Target, a UPF0147 family protein from Archaea (possibly a single domain of it): MRMEVEEVIDALNELGEDSSVPKNVKRKISEMINNLKSDKDLSLKVNKSLSDLDDISNDVNIPTFVRTQIWGVASMLEKLE

Starting antibody Fv, heavy chain (HC) and light chain (LC): VH: EVKLHQSGAELVNPGASVKISCKAPGYSIAKYFLEWVKQRPGHGLEWIGEILPSIDFTNYNEKFKDKATFTADTSSNTAYMQLSSLTSDDSAVYYCAKAQKMYWGQGTTVTVSS VL: DIELTQSPSSMYASLGERVTITCKASQDIKKALNWFQQKPGKSPKTLIYHASFLADGVPSRFSGSGSGQDYSLIISSLEFEDMGIYYCLQAYSLPWTFGGGTKLELK

Structure prediction before any mutation:
């Protein structure tokens, strides 16, 4: 199934509005959204976003189910390419 | 290619312990959550818990927190689940699986003798 | 715990038939749902992850859809090798939970 960048941005916006998500993670999400909207090459944007999501998902201080939502977004990003 | 190889079948006495291994020759287990799942006929599938080996971080299903203990040895790229104080209810097939997309091991049958 | 209700619990289908299996969650699970197949005596094989993404090596006749509480697995044209039991799994909230399974038999 083919994904569009806008679908990934929509998922990130929804996650960033979740009250259970820590402030530092919300900031990272906002930065990822801005990067994805930029004019940079798609592959570079995707790789940067995947790296950021990997860092967040390995942070044991986030609520456990937030990690599974992060995994969902990472899966969407992998389908852009 | 992700492949998970589990240790062989176990026949054990009630009250004993058993340790199941899960080897991952196709990837490093250090940075990825590994899930453990129990399957019994007539009782479906149950999630036992998970481990993130790099930092020895674990989550246990409350039903199994006094039954299962997860460990990992990153130098041998092997994860382990120990089941203690075995009863007939522990007779099942146990799976390990690499998290996110759920790449399943082949299963390990544990039979607790009556 | 999040309950997953699969329908039907068993079914018969003919070769070439379109098959639909459903999984209903007791709450919104935001597409954190996997589908897997298990044949008798074998380990599970993941078919679909994140509600709609086809796992590597899985034939394109398999597809998944859904959001919120309602999810479906679709086999567009049934083949003999598709016989087995199909399960859904939610990975939204701990503990992770499984549906009760759907046994698919050739008729």
């Amino acid at each position: 199934m083919r994904m569009e960048v806008e679908e990934v941005i929509d998922a990130l916006n929804e996650l960033g509005e979740d009250s259970s998500v820590p402030k530092n993670v919300k900031r990272k999400i906002s930065e990822m959204i801005n990067n994805l909207k930029s004019d940079k090459d798609l592959s570079l944007k995707v790789n940067k976003s995947l790296s950021d999501l990997d860092d967040i998902s390995n942070d044991v201080n986030i609520p456990t189910f937030v990690r599974t939502q992060i995994w969902g977004v990472a899966s969407m990003l992998e389908k852009l390419e | 290619e992700v492949k998970l190889h589990q240790s062989g079948a176990e026949l054990v006495n009630p009250g004993a312990s058993v340790k199941i291994s899960c080897k991952a020759p196709g990837y490093s287990i250090a940075k990825y959550f590994l899930e453990w799942v129990k399957q019994r006929p007539g009782h479906g599938l149950e999630w036992i818990g998970e481990i993130l080996p790099s930092i020895d971080f674990t989550n246990y299903n409350e039903k199994f927190k006094d039954k299962a203990t997860f460990t990992a040895d990153t130098s041998s790229n092997t994860a382990y689940m120990q089941l203690s104080s075995l009863t007939s209810d522990d007779s099942a097939v146990y799976y390990c699986a690499k998290a996110q997309k759920m790449y399943w091991g082949q299963g390990t049958t544990v039979t607790v003798s009556s | 715990d999040i309950e997953l209700t699969q329908s039907p619990s068993s079914m018969y289908a003919s070769l070439g038939e379109r098959v639909t299996i459903t999984c209903k969650a007791s709450q919104d699970i935001k597409k954190a749902l996997n589908w897997f197949q298990q044949k008798p005596g074998k380990s599970p094989k993941t078919l679909i992850y994140h509600a709609s993404f086809l796992a590597d090596g899985v034939p394109s006749r398999f597809s998944g859809s859904g959001s919120g509480q309602d999810y479906s697995l679709i086999i567009s044209s049934l083949e003999f090798e598709d016989m087995g039991i199909y399960y859904c799994l939610q990975a939204y909230s701990l503990p992770w939970t499984f549906g009760g399974g759907t046994k698919l038999e050739l008729k």

The site was mostly helical, comprising target residues D54, S57, N58 and much of the stretch from T64 to K79, together with D18 and V60 in loops. Numbering is sequential along each chain; antibody residues carry HC or LC, and unprefixed residues belong to the target. All structures and binding changes came from a prediction model, and none was measured experimentally. Each variant was built on and compared with the reference, the best design up to that point.

HC L52D altered a CDR-H2 leucine that grazed N58. The variant was inferior by the score and was dropped. It could not be placed reliably on the target, perhaps because a charged carboxylate is costly to shelter where a leucine sat.

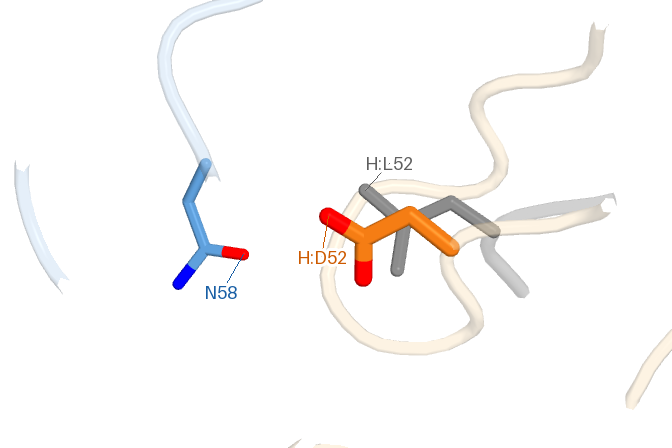
HC L52D beside target N58, with the old side chain in gray, the new one in orange and target residues in blue. Only one of the repeated predictions is pictured each time, with dashes for its possible hydrogen bonds; a bond that most other predictions lack is treated as absent in the text.

LC H50K replaced a CDR-L2 histidine that lay against G72. This was a predicted loss, and the histidine stayed. The binding mode became uncertain. Glycine leaves a helix surface open, and a flat ring may cover it better than a flexible, charged lysine.

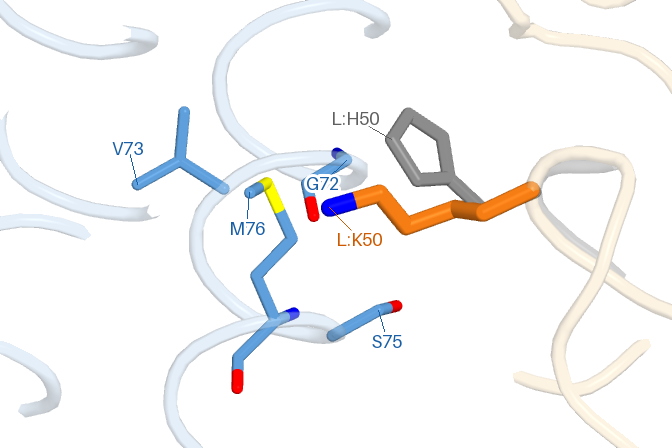
LC H50K laid onto the earlier pose, with target G72, V73, S75 and M76.

LC Y92H changed a CDR-L3 tyrosine in marginal contact with F65, T68 and Q69. The mutation was expected to enhance affinity, and the variant became the reference. The histidine packed against F65, suggesting that the smaller ring settled more readily beside this aromatic residue.

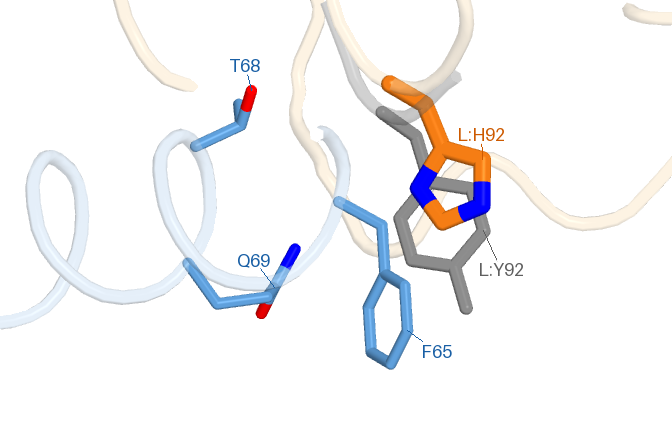
LC Y92H with target F65, T68 and Q69.

LC F53L and LC L94P were introduced together. The phenylalanine had rested on S75, M76 and K79, and the leucine on T64. The pair was inferior by the score and was discarded. LC P94 still met T64, but LC L53 reached only S75 and M76, while LC L54 gained a backbone hydrogen bond to K79. Lost ring packing on K79 may have contributed, although the proline could also have been responsible.

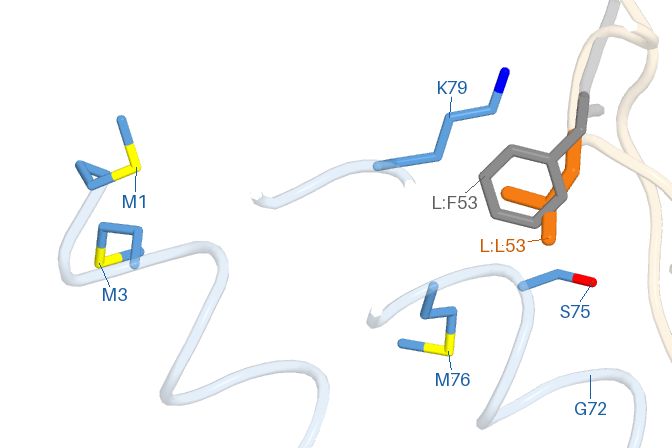
LC F53L with target M1, M3, G72, S75, M76 and K79.

HC Q100P replaced a CDR-H3 glutamine that packed on W71 and hydrogen-bonded to its backbone. The score was essentially unchanged, so the reference stood. Proline kept the packing without the hydrogen bond, and HC L52 came to lie against N58. Covering W71 therefore seemed to matter more here than the polar contact.

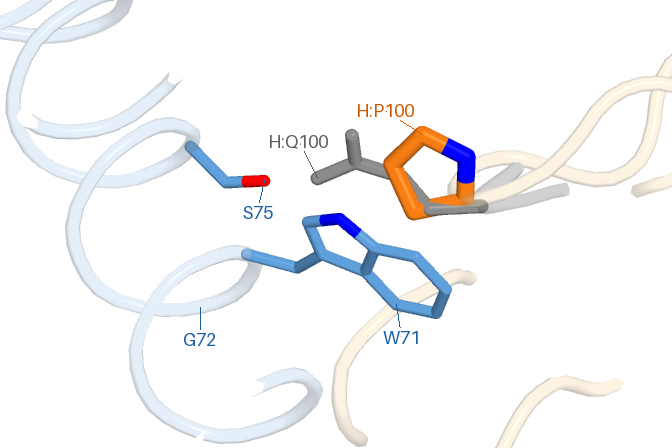
HC Q100P with target W71, G72 and S75.

LC K30R exchanged a CDR-L1 lysine that formed a salt bridge with D18, packed on Q69 and made a backbone hydrogen bond to it. The predicted effect was neutral, and lysine was retained. Arginine preserved both polar interactions and packed on F65 instead, so either long, positive side chain appeared adequate.

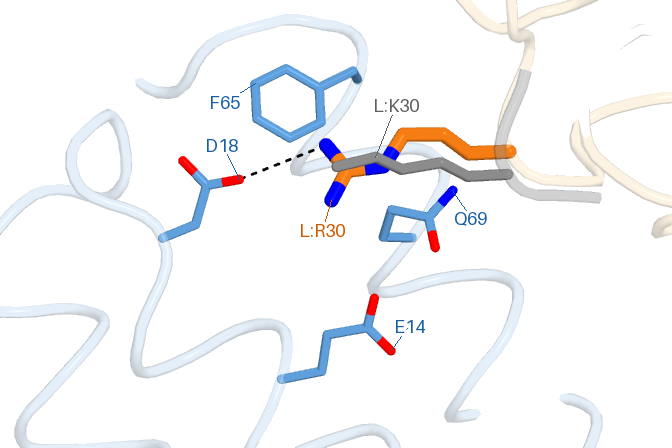
LC K30R with target E14, D18, F65 and Q69.

HC F57M and LC A32V altered residues that contacted V60 and T68, respectively. The result was a large predicted loss, and neither was kept. No dependable complex emerged. A branched valine may have crowded T68, or methionine may have covered V60 less well than a ring; the two effects were not separated.

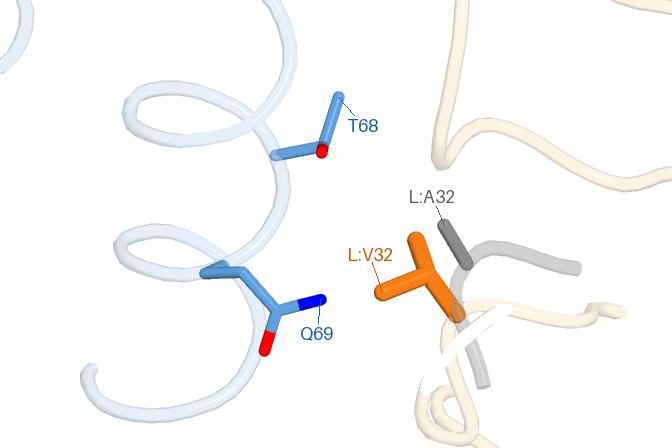
LC A32V with target T68 and Q69.

HC A30I, at a position without persistent target contact, was combined with LC H92Y, which reverted the histidine lying against F65. The variant was inferior by the score and was set aside. HC I30 also made no lasting contact. LC Y92 packed on F65 and formed a backbone-to-backbone hydrogen bond with it, and HC L52 packed on N58. These contacts did not explain the loss, which agreed with the earlier preference for histidine, though the isoleucine may have played a part.

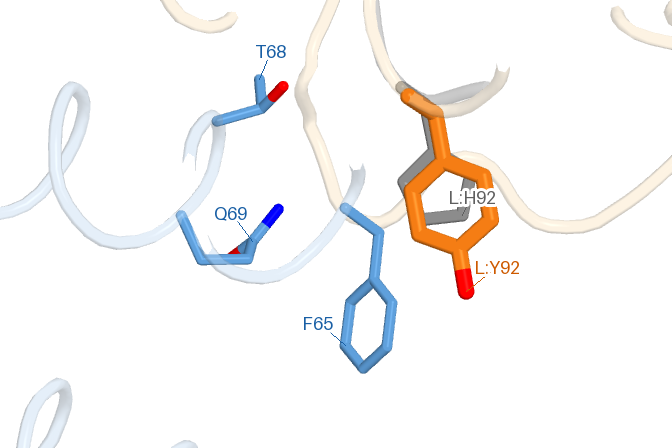
LC H92Y with target F65, T68 and Q69.

HC K31Y changed a lysine that brushed N58, and the accompanying LC S52N changed a serine with no stable target contact. Together they were expected to reduce affinity greatly and were rejected. The model found no convincing pose. A bulky ring near N58 or a disturbed CDR-L2 loop could have been the cause.

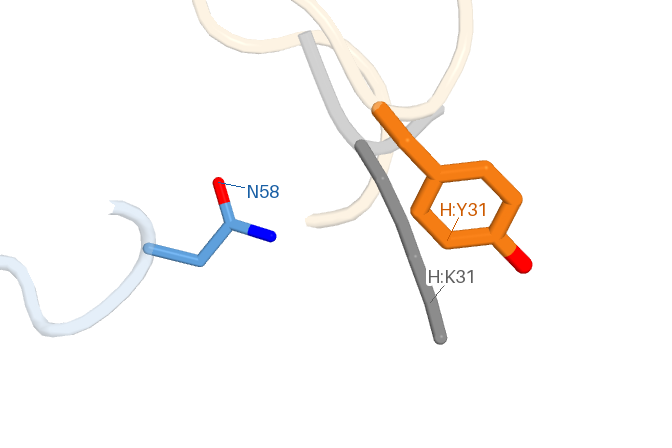
HC K31Y with target N58.

HC E50P replaced the CDR-H2 glutamate that formed a salt bridge with R67. It gave a predicted loss and was not adopted. The proline made no consistent contact, and the antibody shifted. HC Y32 gained packing and a hydrogen bond with D54, and HC F33 a backbone hydrogen bond to N58, but LC K30 lost its bonds to D18 and Q69, and LC A32 left T68. The charge pair had probably helped fix the orientation, although proline may also have strained the backbone.

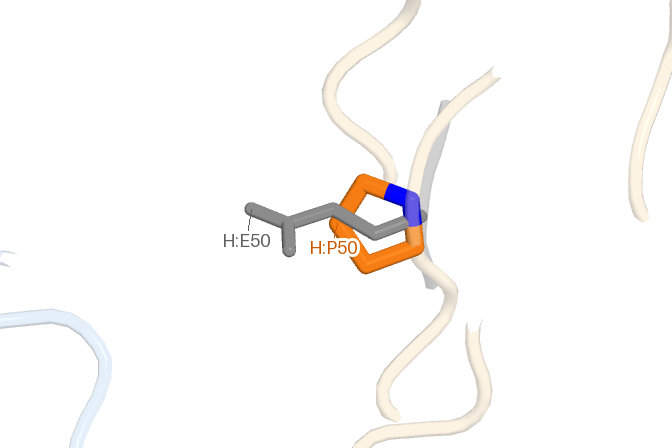
HC E50P, with the old binder laid onto the new pose and no target residue near enough to be drawn.

HC F33Y added a hydroxyl to a CDR-H1 ring that packed on R67. The variant proved superior by the score and became the reference. Tyrosine kept the same packing, so the contacts did not account for the gain; a more polar ring may simply suit the surroundings of an arginine.

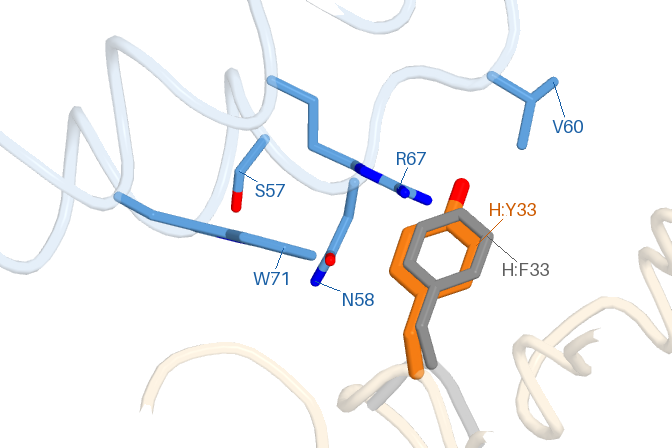
HC F33Y with target S57, N58, V60, R67 and W71.

HC E50S placed a small polar residue at the position paired with R67. The predicted loss was large, and glutamate remained. No reliable binding mode was found. Since serine and proline both fared worse, the missing negative charge was the likeliest shared cause.

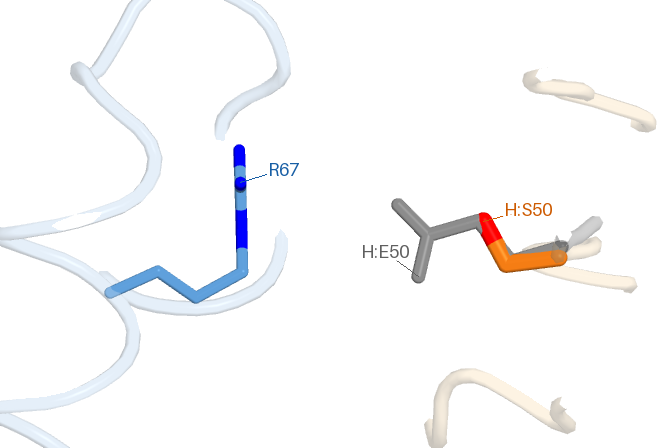
HC E50S with target R67.

LC Y49Q replaced a framework tyrosine resting on S75, alongside LC A91K at an alanine whose backbone hydrogen-bonded to T68. This variant was far inferior by the score and was abandoned. LC Q49 scarcely reached S75. LC K91 kept the backbone bond and packed on W71, and LC L54 gained a backbone hydrogen bond to K79. Losing the ring, forcing a long charged side chain against W71, or both may have outweighed the added contacts.

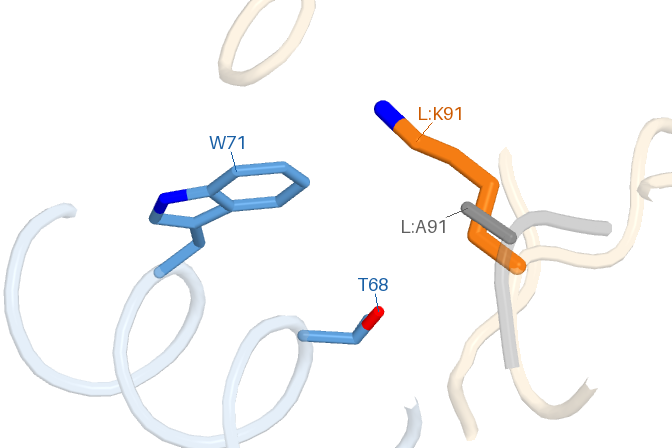
LC A91K with target T68 and W71.

HC I55K and LC Y49F changed residues that packed on V60 and S75, respectively. The combination brought a predicted gain and became the reference. HC K55 still lay against V60 and added a hydrogen bond to the N58 backbone, while LC F49 maintained contact with S75. LC H50 gained packing on Q69, and LC F53 lost contact with M3. Lysine's nonpolar stem and polar tip plausibly suited this spot, but neither mutation was tested alone.

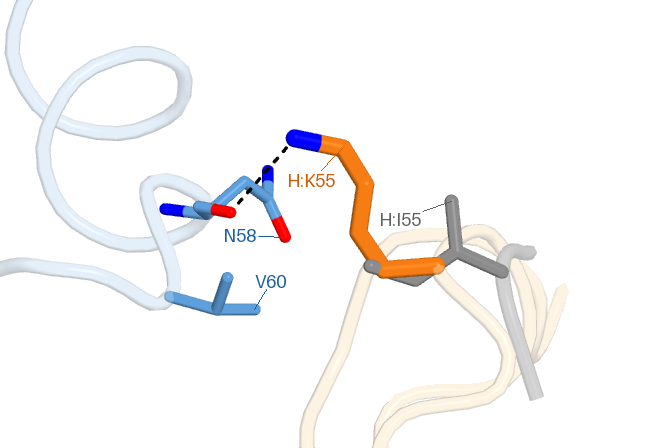
HC I55K with target N58 and V60.

HC K31S shortened a lysine that by then made a backbone hydrogen bond to N58. Predicted affinity was about the same, and the reference was kept. Serine preserved the bond, as a main-chain interaction would allow, and LC F53 regained contact with M3.

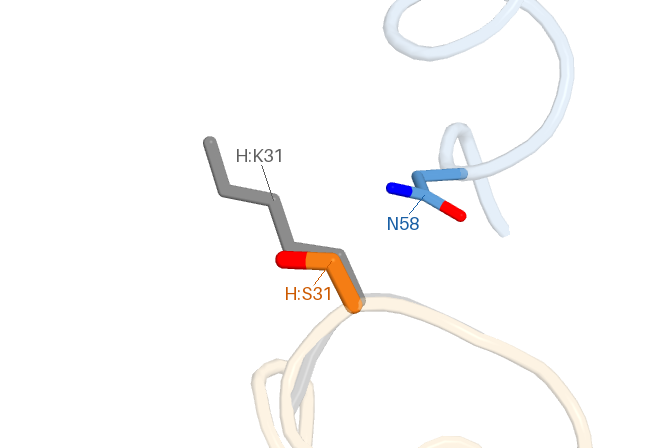
HC K31S with target N58.

The best design carried HC F33Y, HC I55K, LC Y49F and LC Y92H. It was far superior to the start by the score, with a confidently predicted interface.

Final sequence: VH: EVKLHQSGAELVNPGASVKISCKAPGYSIAKYYLEWVKQRPGHGLEWIGEILPSKDFTNYNEKFKDKATFTADTSSNTAYMQLSSLTSDDSAVYYCAKAQKMYWGQGTTVTVSS VL: DIELTQSPSSMYASLGERVTITCKASQDIKKALNWFQQKPGKSPKTLIFHASFLADGVPSRFSGSGSGQDYSLIISSLEFEDMGIYYCLQAHSLPWTFGGGTKLELK

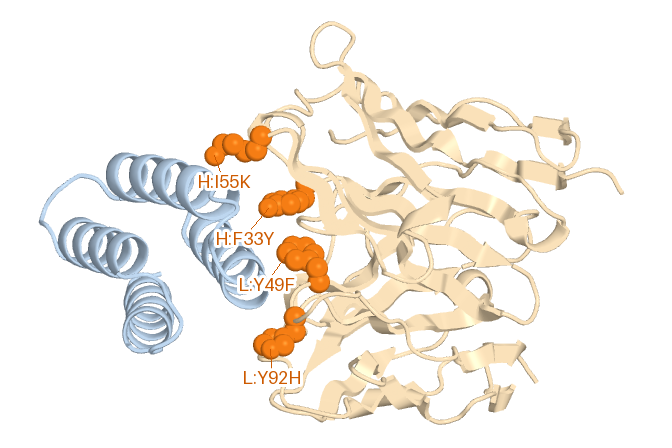
The final complex, with the target in pale blue, the binder in pale orange and side chains that differ from the start as orange spheres.

Overall, the predictions favored an acid at HC 50 and a tyrosine at HC 33 facing R67, and a lysine or arginine at LC 30 facing D18. The best design also paired HC K101 with E78 and covered W71 with HC Y33, HC A99, HC Q100 and LC W96. Along the helix, the favored design presented rings: histidine at LC 92 against F65, histidine at LC 50 over G72, and phenylalanines at LC 49 and LC 53 over S75 and the adjoining surface. Near N58 and V60, it used HC L52, HC K55 and HC F57. HC 31 tolerated serine, and HC 100 tolerated proline.

The predictions disfavored removing the acid opposite R67, an aspartate at HC 52 and a lysine at LC 50. On weaker evidence from paired mutations, they also argued against enlarging the alanines at LC 32 and LC 91, placing a bulky ring at HC 31, or giving up the rings at HC 57, LC 49 and LC 53.